# A nanobody against a helical face of a nucleotidyltransferase

This nanobody covers a mostly helical surface of a nucleotidyltransferase, where a hydrophobic patch lies among acidic side chains and lysines. All structures and binding changes here are computed predictions, not observations.

Target sequence: MSLELGSLEKAIEALGRSLRVIEAESDSANSDLIETLRAGVVQNFEVAYEQSWKMMKRWLEANVGSVEVDGVTRRQLFRLCHESRLIDDVDAWMGFHKSRNETSHTYDAETADDVFNMAKVFLPAATDVLSRIAARND

Starting binder sequence: EVQLVESGGRLVRTGGSLRLSCAASGSITDDMVYGWFRQAPGKEREVVALIVASSPLTWHADFVKGRFTISRDNAKNTVYLQMNSLKPEDTAVYYCAAKDLDAYKRYWGQGTQVTVSS

The two are predicted to dock like this:
Amino acid sequence: MSLELGSLEKAIEALGRSLRVIEAESDSANSDLIETLRAGVVQNFEVAYEQSWKMMKRWLEANVGSVEVDGVTRRQLFRLCHESRLIDDVDAWMGFHKSRNETSHTYDAETADDVFNMAKVFLPAATDVLSRIAARND
Amino acid sequence: EVQLVESGGRLVRTGGSLRLSCAASGSITDDMVYGWFRQAPGKEREVVALIVASSPLTWHADFVKGRFTISRDNAKNTVYLQMNSLKPEDTAVYYCAAKDLDAYKRYWGQGTQVTVSS
Repeated sequence: MSLELGSLEKAIEALGRSLRVIEAESDSANSDLIETLRAGVVQNFEVAYEQSWKMMKRWLEANVGSVEVDGVTRRQLFRLCHESRLIDDVDAWMGFHKSRNETSHTYDAETADDVFNMAKVFLPAATDVLSRIAARND
Repeated sequence: EVQLVESGGRLVRTGGSLRLSCAASGSITDDMVYGWFRQAPGKEREVVALIVASSPLTWHADFVKGRFTISRDNAKNTVYLQMNSLKPEDTAVYYCAAKDLDAYKRYWGQGTQVTVSS
């Protein structure tokens, strides 16, 4: 039936706001502020990614069937999403998945910077998924 | 183990166009994210555009949106930056970068100079 999209909407909005805030501070000499803002973007990316794939899974359960999605790998999940036209590019979403996993392996400055840059590519992709789910949310 | 070589940087007039190339070699995988960065004299290096390998998904910074386009030729393992409507503010050394999402490693090219005259 209809899905509750509020948590995903808020997660995507939070990510978007954090990216805009850090861009507005790009000329700041306050390195502690910039580092804190980058950490916030990374955290918001992590939340938005988790909310995105979980919402896609719930959509597939409601519209394709629970049997089809039970126990699938993340790649299998994204292939099903692609078949249902929720996403256009499985490999891109696997890239977001791998970037999310990198933060679990290390917390150094280089890793944070790389994930921060991936968040920029992720934001429009997640916004598109939300739009597609919302358009088909009966 | 990934080598990145930029080319195409030169002097151009305001309003002109230029295409930068970044040839990637070595241990290339399909799980790479490529980017163009730039560094003007006295400024921090900044991200200009990003592309996920084997994907049409791209991102462009607001200061170049509508003017610059990142693209990739998978057969040549080459990433491009098409730069249109160039401004003096675009004057910088442009660097190619790659992130291997399996090895969690980032690589940089040596840069190519772009100079836009008024």

Numbering is sequential along each chain, without an antibody scheme. Initially, the binder's CDR2 loop covers target Ala92 and Val121, CDR3 pairs with charged residues, and CDR1 reaches target Lys98. Each mutant is compared with the reference, the best design so far.

## Tyr104 to His

Would Tyr104 to His make predicted binding worse or better? Worse. In CDR3, histidine still rests against target Glu102 and adds a hydrogen bond to it, but binder Leu101 loses contact with target Met118. The new bond apparently does not compensate.

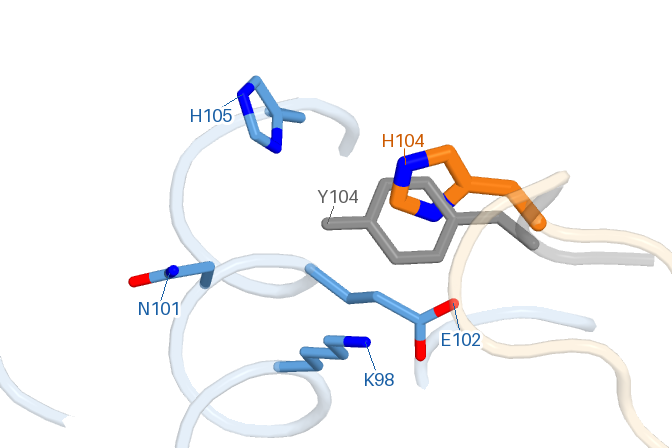
Tyr104 to His (old side chain gray, new orange), with target Glu102 and His105 in blue. Each close-up shows one of several predicted models, with close polar atoms joined by dashes; the text goes by what most predictions agree on, which may be fewer bonds.

## Leu50 to Tyr, Trp59 to Gln, Tyr104 to Lys

Would these three mutations mature affinity? No, predicted affinity erodes sharply. In the reference, CDR2's Leu50 and Trp59 lie against target Lys120 and Val121, while Tyr104 meets target Glu102. The mutant cannot be placed reliably, so its contacts are unknown.

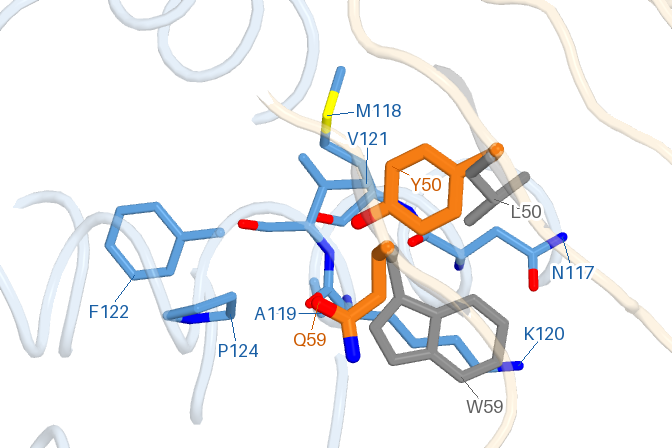
Leu50 to Tyr and Trp59 to Gln, overlaid on the reference pose near target Lys120 and Val121.

## Asp31 to Trp, Tyr104 to His, Arg106 to Lys

Does this triple mutant outperform the reference? No, it is predicted to underperform badly. In CDR1, Trp31 trades a salt bridge with target Lys98 for packing against Arg75, Asp91, Met94 and Lys98. Binder Lys106 keeps arginine's bridges to target Asp113 and Asp114 but loses its packing, and His104 behaves as before. Any of the three may contribute.

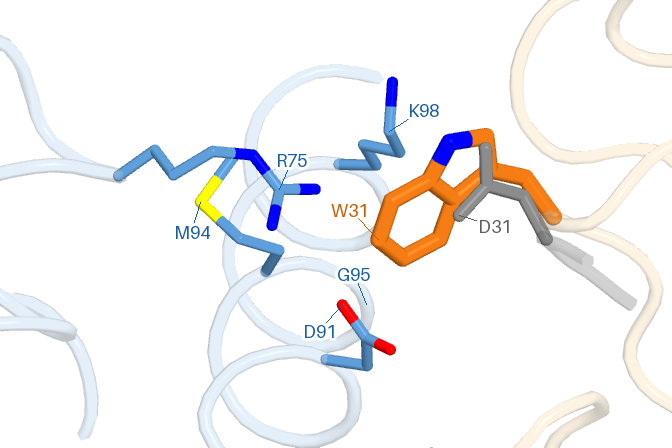
Asp31 to Trp, with target Arg75, Asp91, Met94 and Lys98.

## Ser54 to Ala, Tyr104 to Phe

What would you expect from Ser54 to Ala with Tyr104 to Phe? Expect roughly unchanged binding, so the reference stays. Binder position 54 only grazes target Asp89 either way, and phenylalanine preserves the packing against target Glu102. Tyrosine's hydroxyl therefore seems dispensable.

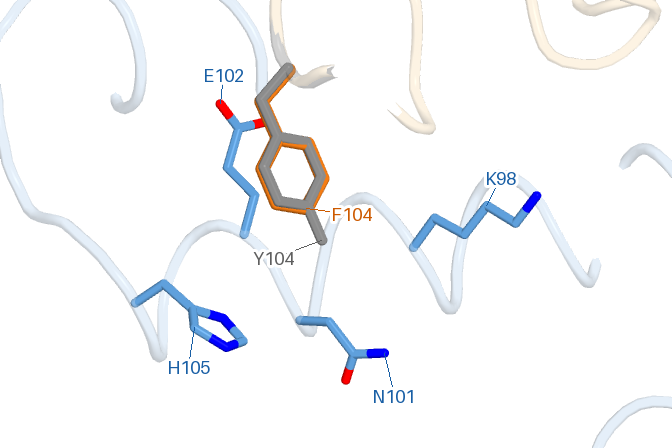
Tyr104 to Phe, with target Glu102 and His105.

## Trp59 to Gln

Is Trp59 to Gln expected to increase affinity? No, a large decrease is expected. Tryptophan covers target Lys120 and Val121, and with glutamine no dependable binding arrangement emerges. A smaller, polar side chain probably cannot replace that broad ring.

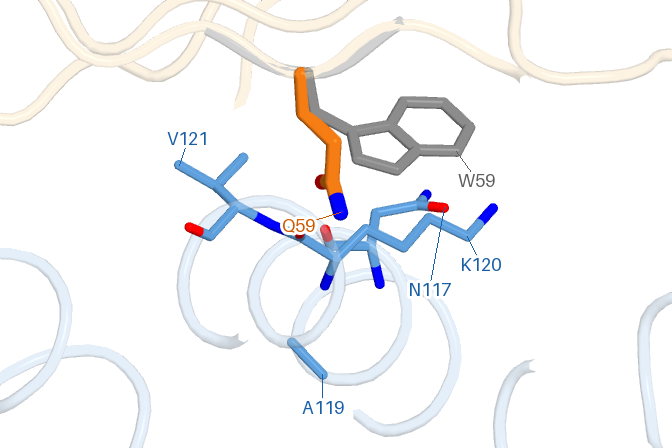
Trp59 to Gln, overlaid on the reference pose near target Lys120 and Val121.

## Leu101 to Val

Would Leu101 to Val make modelled binding worse or better? Far worse. From CDR3, leucine touches target Gly95, Lys98 and Met118. Valine is also hydrophobic but may be too short to reach the hollow that glycine leaves, although the mutant's placement is uncertain.

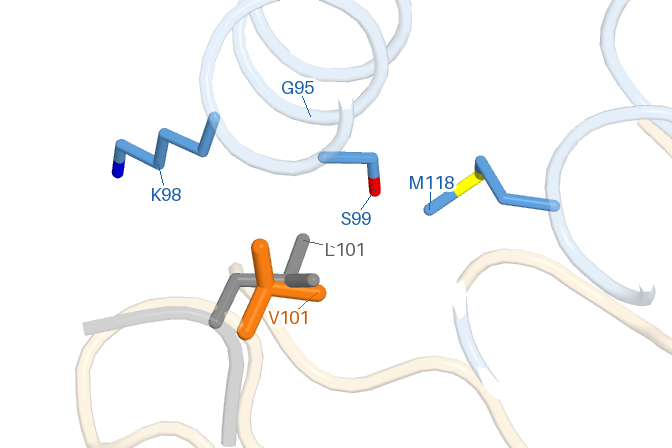
Leu101 to Val, with target Gly95, Lys98 and Met118.

## Tyr104 to Thr

Would Tyr104 to Thr count as affinity-maturing? No, computed affinity falls steeply. No trustworthy complex results, but small, branched threonine seems unlikely to cover target Glu102 as an aromatic ring does.

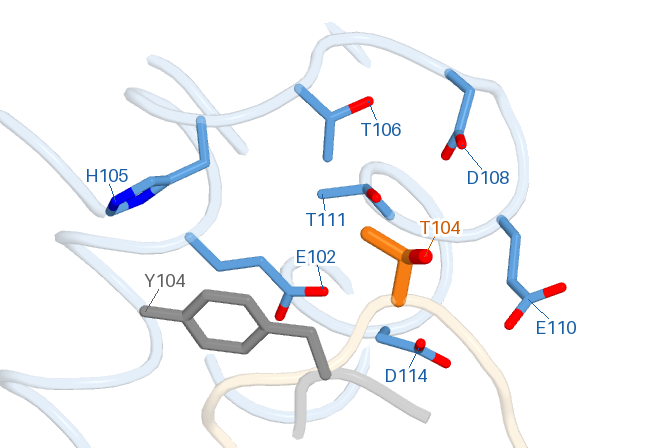
Tyr104 to Thr, overlaid on the reference pose near target Glu102 and His105.

## Lys99 to Asp, Tyr104 to Lys

Does Lys99 to Asp with Tyr104 to Lys outperform the reference? No, its predicted binding is far weaker. Binder Lys99 forms salt bridges with target Glu102 and Asp114, which would probably repel aspartate. However, the ring at 104 also disappears, and the mutant's contacts are unresolved.

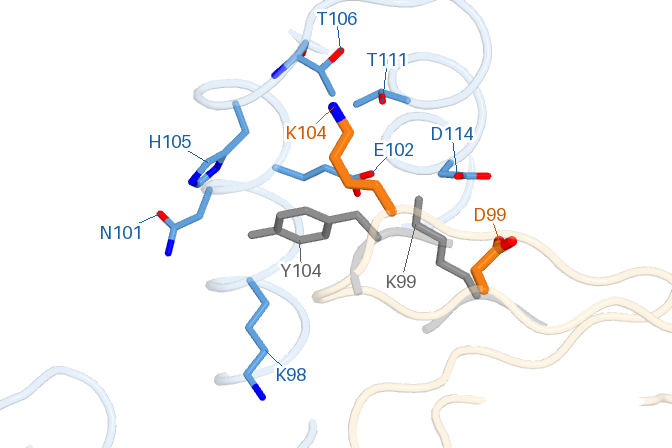
Lys99 to Asp and Tyr104 to Lys, overlaid on the reference pose near target Glu102 and Asp114.

## Asp31 to Ala

What would you expect from Asp31 to Ala? Expect stronger binding, probably, and this mutant becomes the reference. Alanine gives up the salt bridge with target Lys98, and binder Asp30 now sits near the like-charged target Asp91. These contacts do not explain the gain.

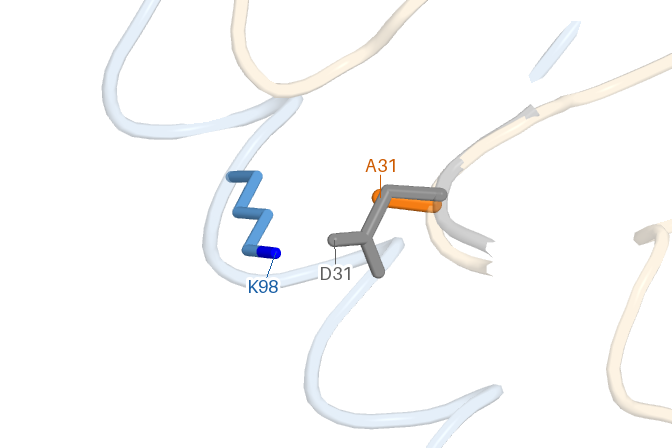
Asp31 to Ala, with target Lys98.

## Ser54 to Ile, Arg106 to Tyr

Should Ser54 to Ile with Arg106 to Tyr increase affinity? No, a steep drop is expected. Binder Ser54 scarcely meets the target, whereas Arg106 lies along target Glu110 and pairs with Asp113 and Asp114. Losing that positive charge is a plausible cause, but the new geometry is uncertain and isoleucine may contribute.

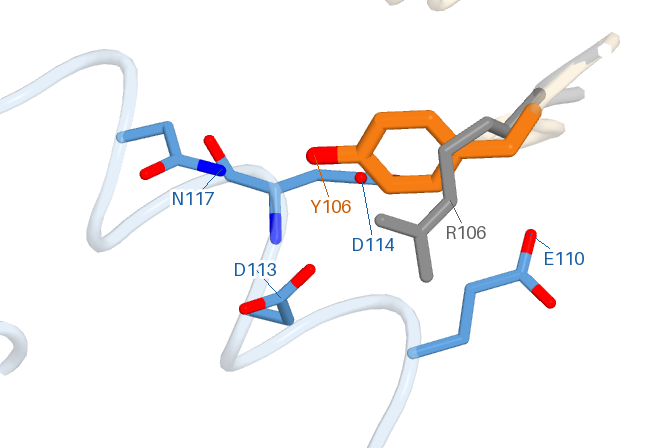
Arg106 to Tyr, overlaid on the reference pose near target Glu110, Asp113 and Asp114.

## Val33 to Phe

Would Val33 to Phe make this binder worse or better? Far worse, by prediction. In CDR1, valine only brushes target Met118, while phenylalanine presses against Asn117 and Met118. Other contacts appear, but binder Leu57 loses target Ala92, Trp59 loses target Val121, and Tyr104 loses a hydrogen bond to the target's Lys98 backbone. The added bulk seems to unsettle this interface.

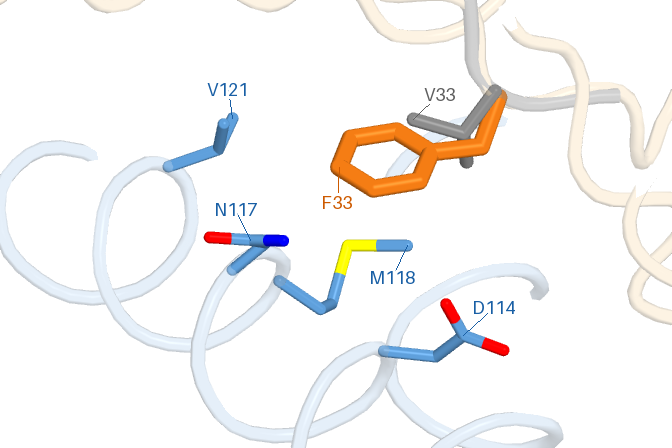
Val33 to Phe, with target Asn117 and Met118.

## Leu50 to Gly, Asp102 to Glu

Would Leu50 to Gly with Asp102 to Glu mature affinity? No, modelled affinity erodes severely. Glycine removes the side chain touching target Asn117 and Val121, and glutamate lengthens the one paired with target Lys98. Either could matter, and no reliable structure distinguishes them.

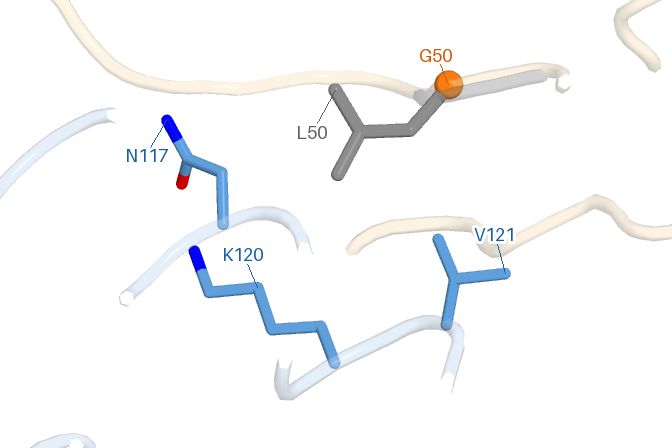
Leu50 to Gly, overlaid on the reference pose near target Asn117 and Val121.

## Val52 to Phe, Ser54 to Ala, Leu57 to Thr

Does this CDR2 triple mutant outperform the reference? Yes, it is predicted to bind better, and all three mutations carry forward. Where valine reaches only target Ala92, Phe52 also reaches Met118 and Val121. Binder Thr57 keeps contact with target Ala92, loses Phe96 and hydrogen-bonds to Asp89, while binder Ala54 stays peripheral. Fuller hydrophobic coverage and the new bond may both help, but neither is tested alone.

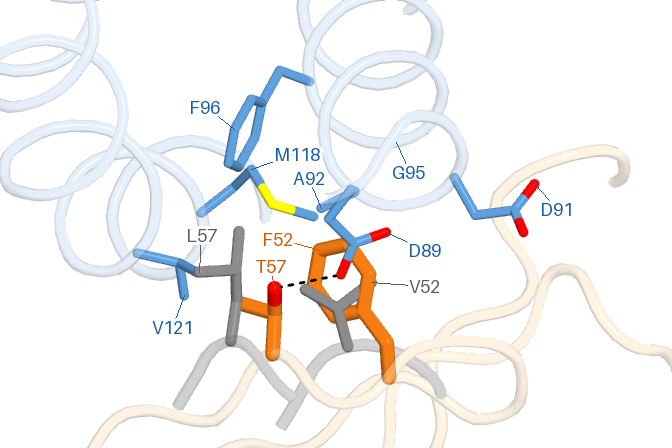
Val52 to Phe and Leu57 to Thr, with target Asp89, Ala92, Met118 and Val121.

## Phe52 to Tyr, Pro56 to Leu, Arg106 to Glu

What would you expect from these three mutations? Expect much weaker binding, most likely. Without a credible structure, the reasons are inferences: Tyr52 brings a hydroxyl toward the hydrophobic patch, losing Pro56 may loosen CDR2, and Glu106 would face the acidic target residues Glu110, Asp113 and Asp114.

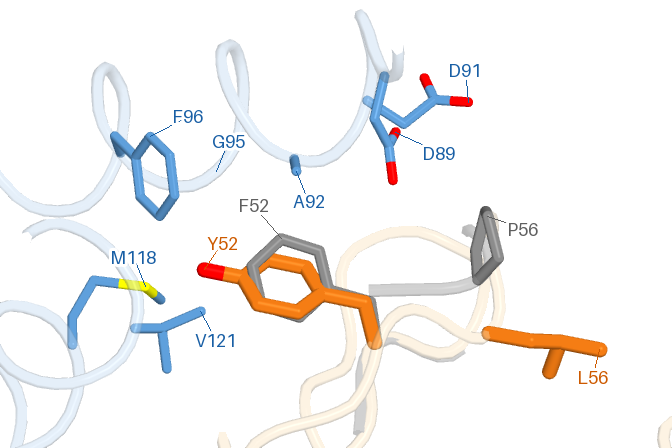
Phe52 to Tyr and Pro56 to Leu, overlaid on the reference pose near target Asp89 and Met118.

## Tyr104 to Asp

Is Tyr104 to Asp expected to raise affinity? No, a large fall is expected. Tyrosine rests against target Glu102 and His105. Aspartate loses the His105 contact and brings negative charge near target Glu102 and Asp114, probably adding repulsion to poorer packing.

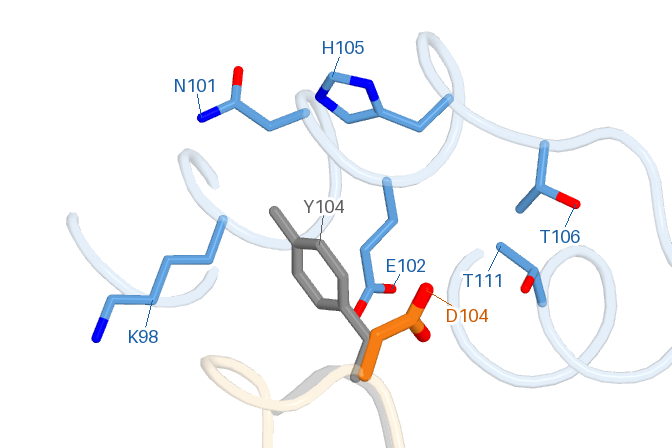
Tyr104 to Asp, with target Glu102 and His105.

## Ala31 to Asp, Val33 to Phe

Would Ala31 to Asp with Val33 to Phe make predicted binding worse or better? Better, and both are kept. Asp31 restores the salt bridge with target Lys98. Phe33 turns valine's glancing contact into packing against target Met118 and Val121, and binder Phe52 gains target Phe96.

Earlier comparisons favor Ala31 and Val33, so context evidently matters. The remodelled CDR2 may accommodate the new ring, though the two mutations' effects cannot be separated.

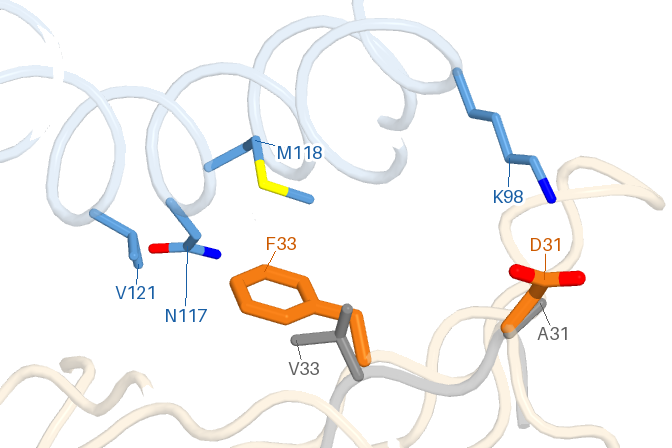
Ala31 to Asp and Val33 to Phe, with target Lys98, Met118 and Val121.

## What this target wants from a binder

The best design carries Val33 to Phe, Val52 to Phe, Ser54 to Ala and Leu57 to Thr, and is predicted to bind far better than the start.

Final binder sequence: EVQLVESGGRLVRTGGSLRLSCAASGSITDDMFYGWFRQAPGKEREVVALIFAASPTTWHADFVKGRFTISRDNAKNTVYLQMNSLKPEDTAVYYCAAKDLDAYKRYWGQGTQVTVSS

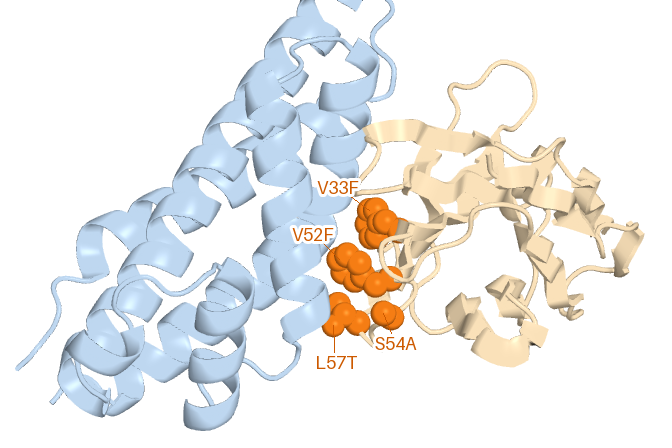
The final complex, with the target pale blue, the binder pale orange and side chains differing from the start as orange spheres.

The predictions favor hydrophobic coverage around target Ala92, Phe96, Met118 and Val121, supplied by binder Leu50, Phe52, Trp59 and Leu101. Phe33 joins them, but succeeds only alongside the altered CDR2 and Asp31.

Around this core, they favor complementary polar groups. Binder Lys99 and Arg106 meet the acidic cluster of target Glu102, Asp113 and Asp114, and binder Ser55 and Thr57 hydrogen-bond to target Asp89. Binder Asp102 and Asp31 pair with target Lys98, although Asp31 is not always an advantage. Binder position 104 does best with tyrosine or phenylalanine.

They argue against shrinking binder Trp59, Leu101 or Tyr104 to small side chains, pointing negative charge at the acidic cluster, and adding bulk without regard to neighboring loops.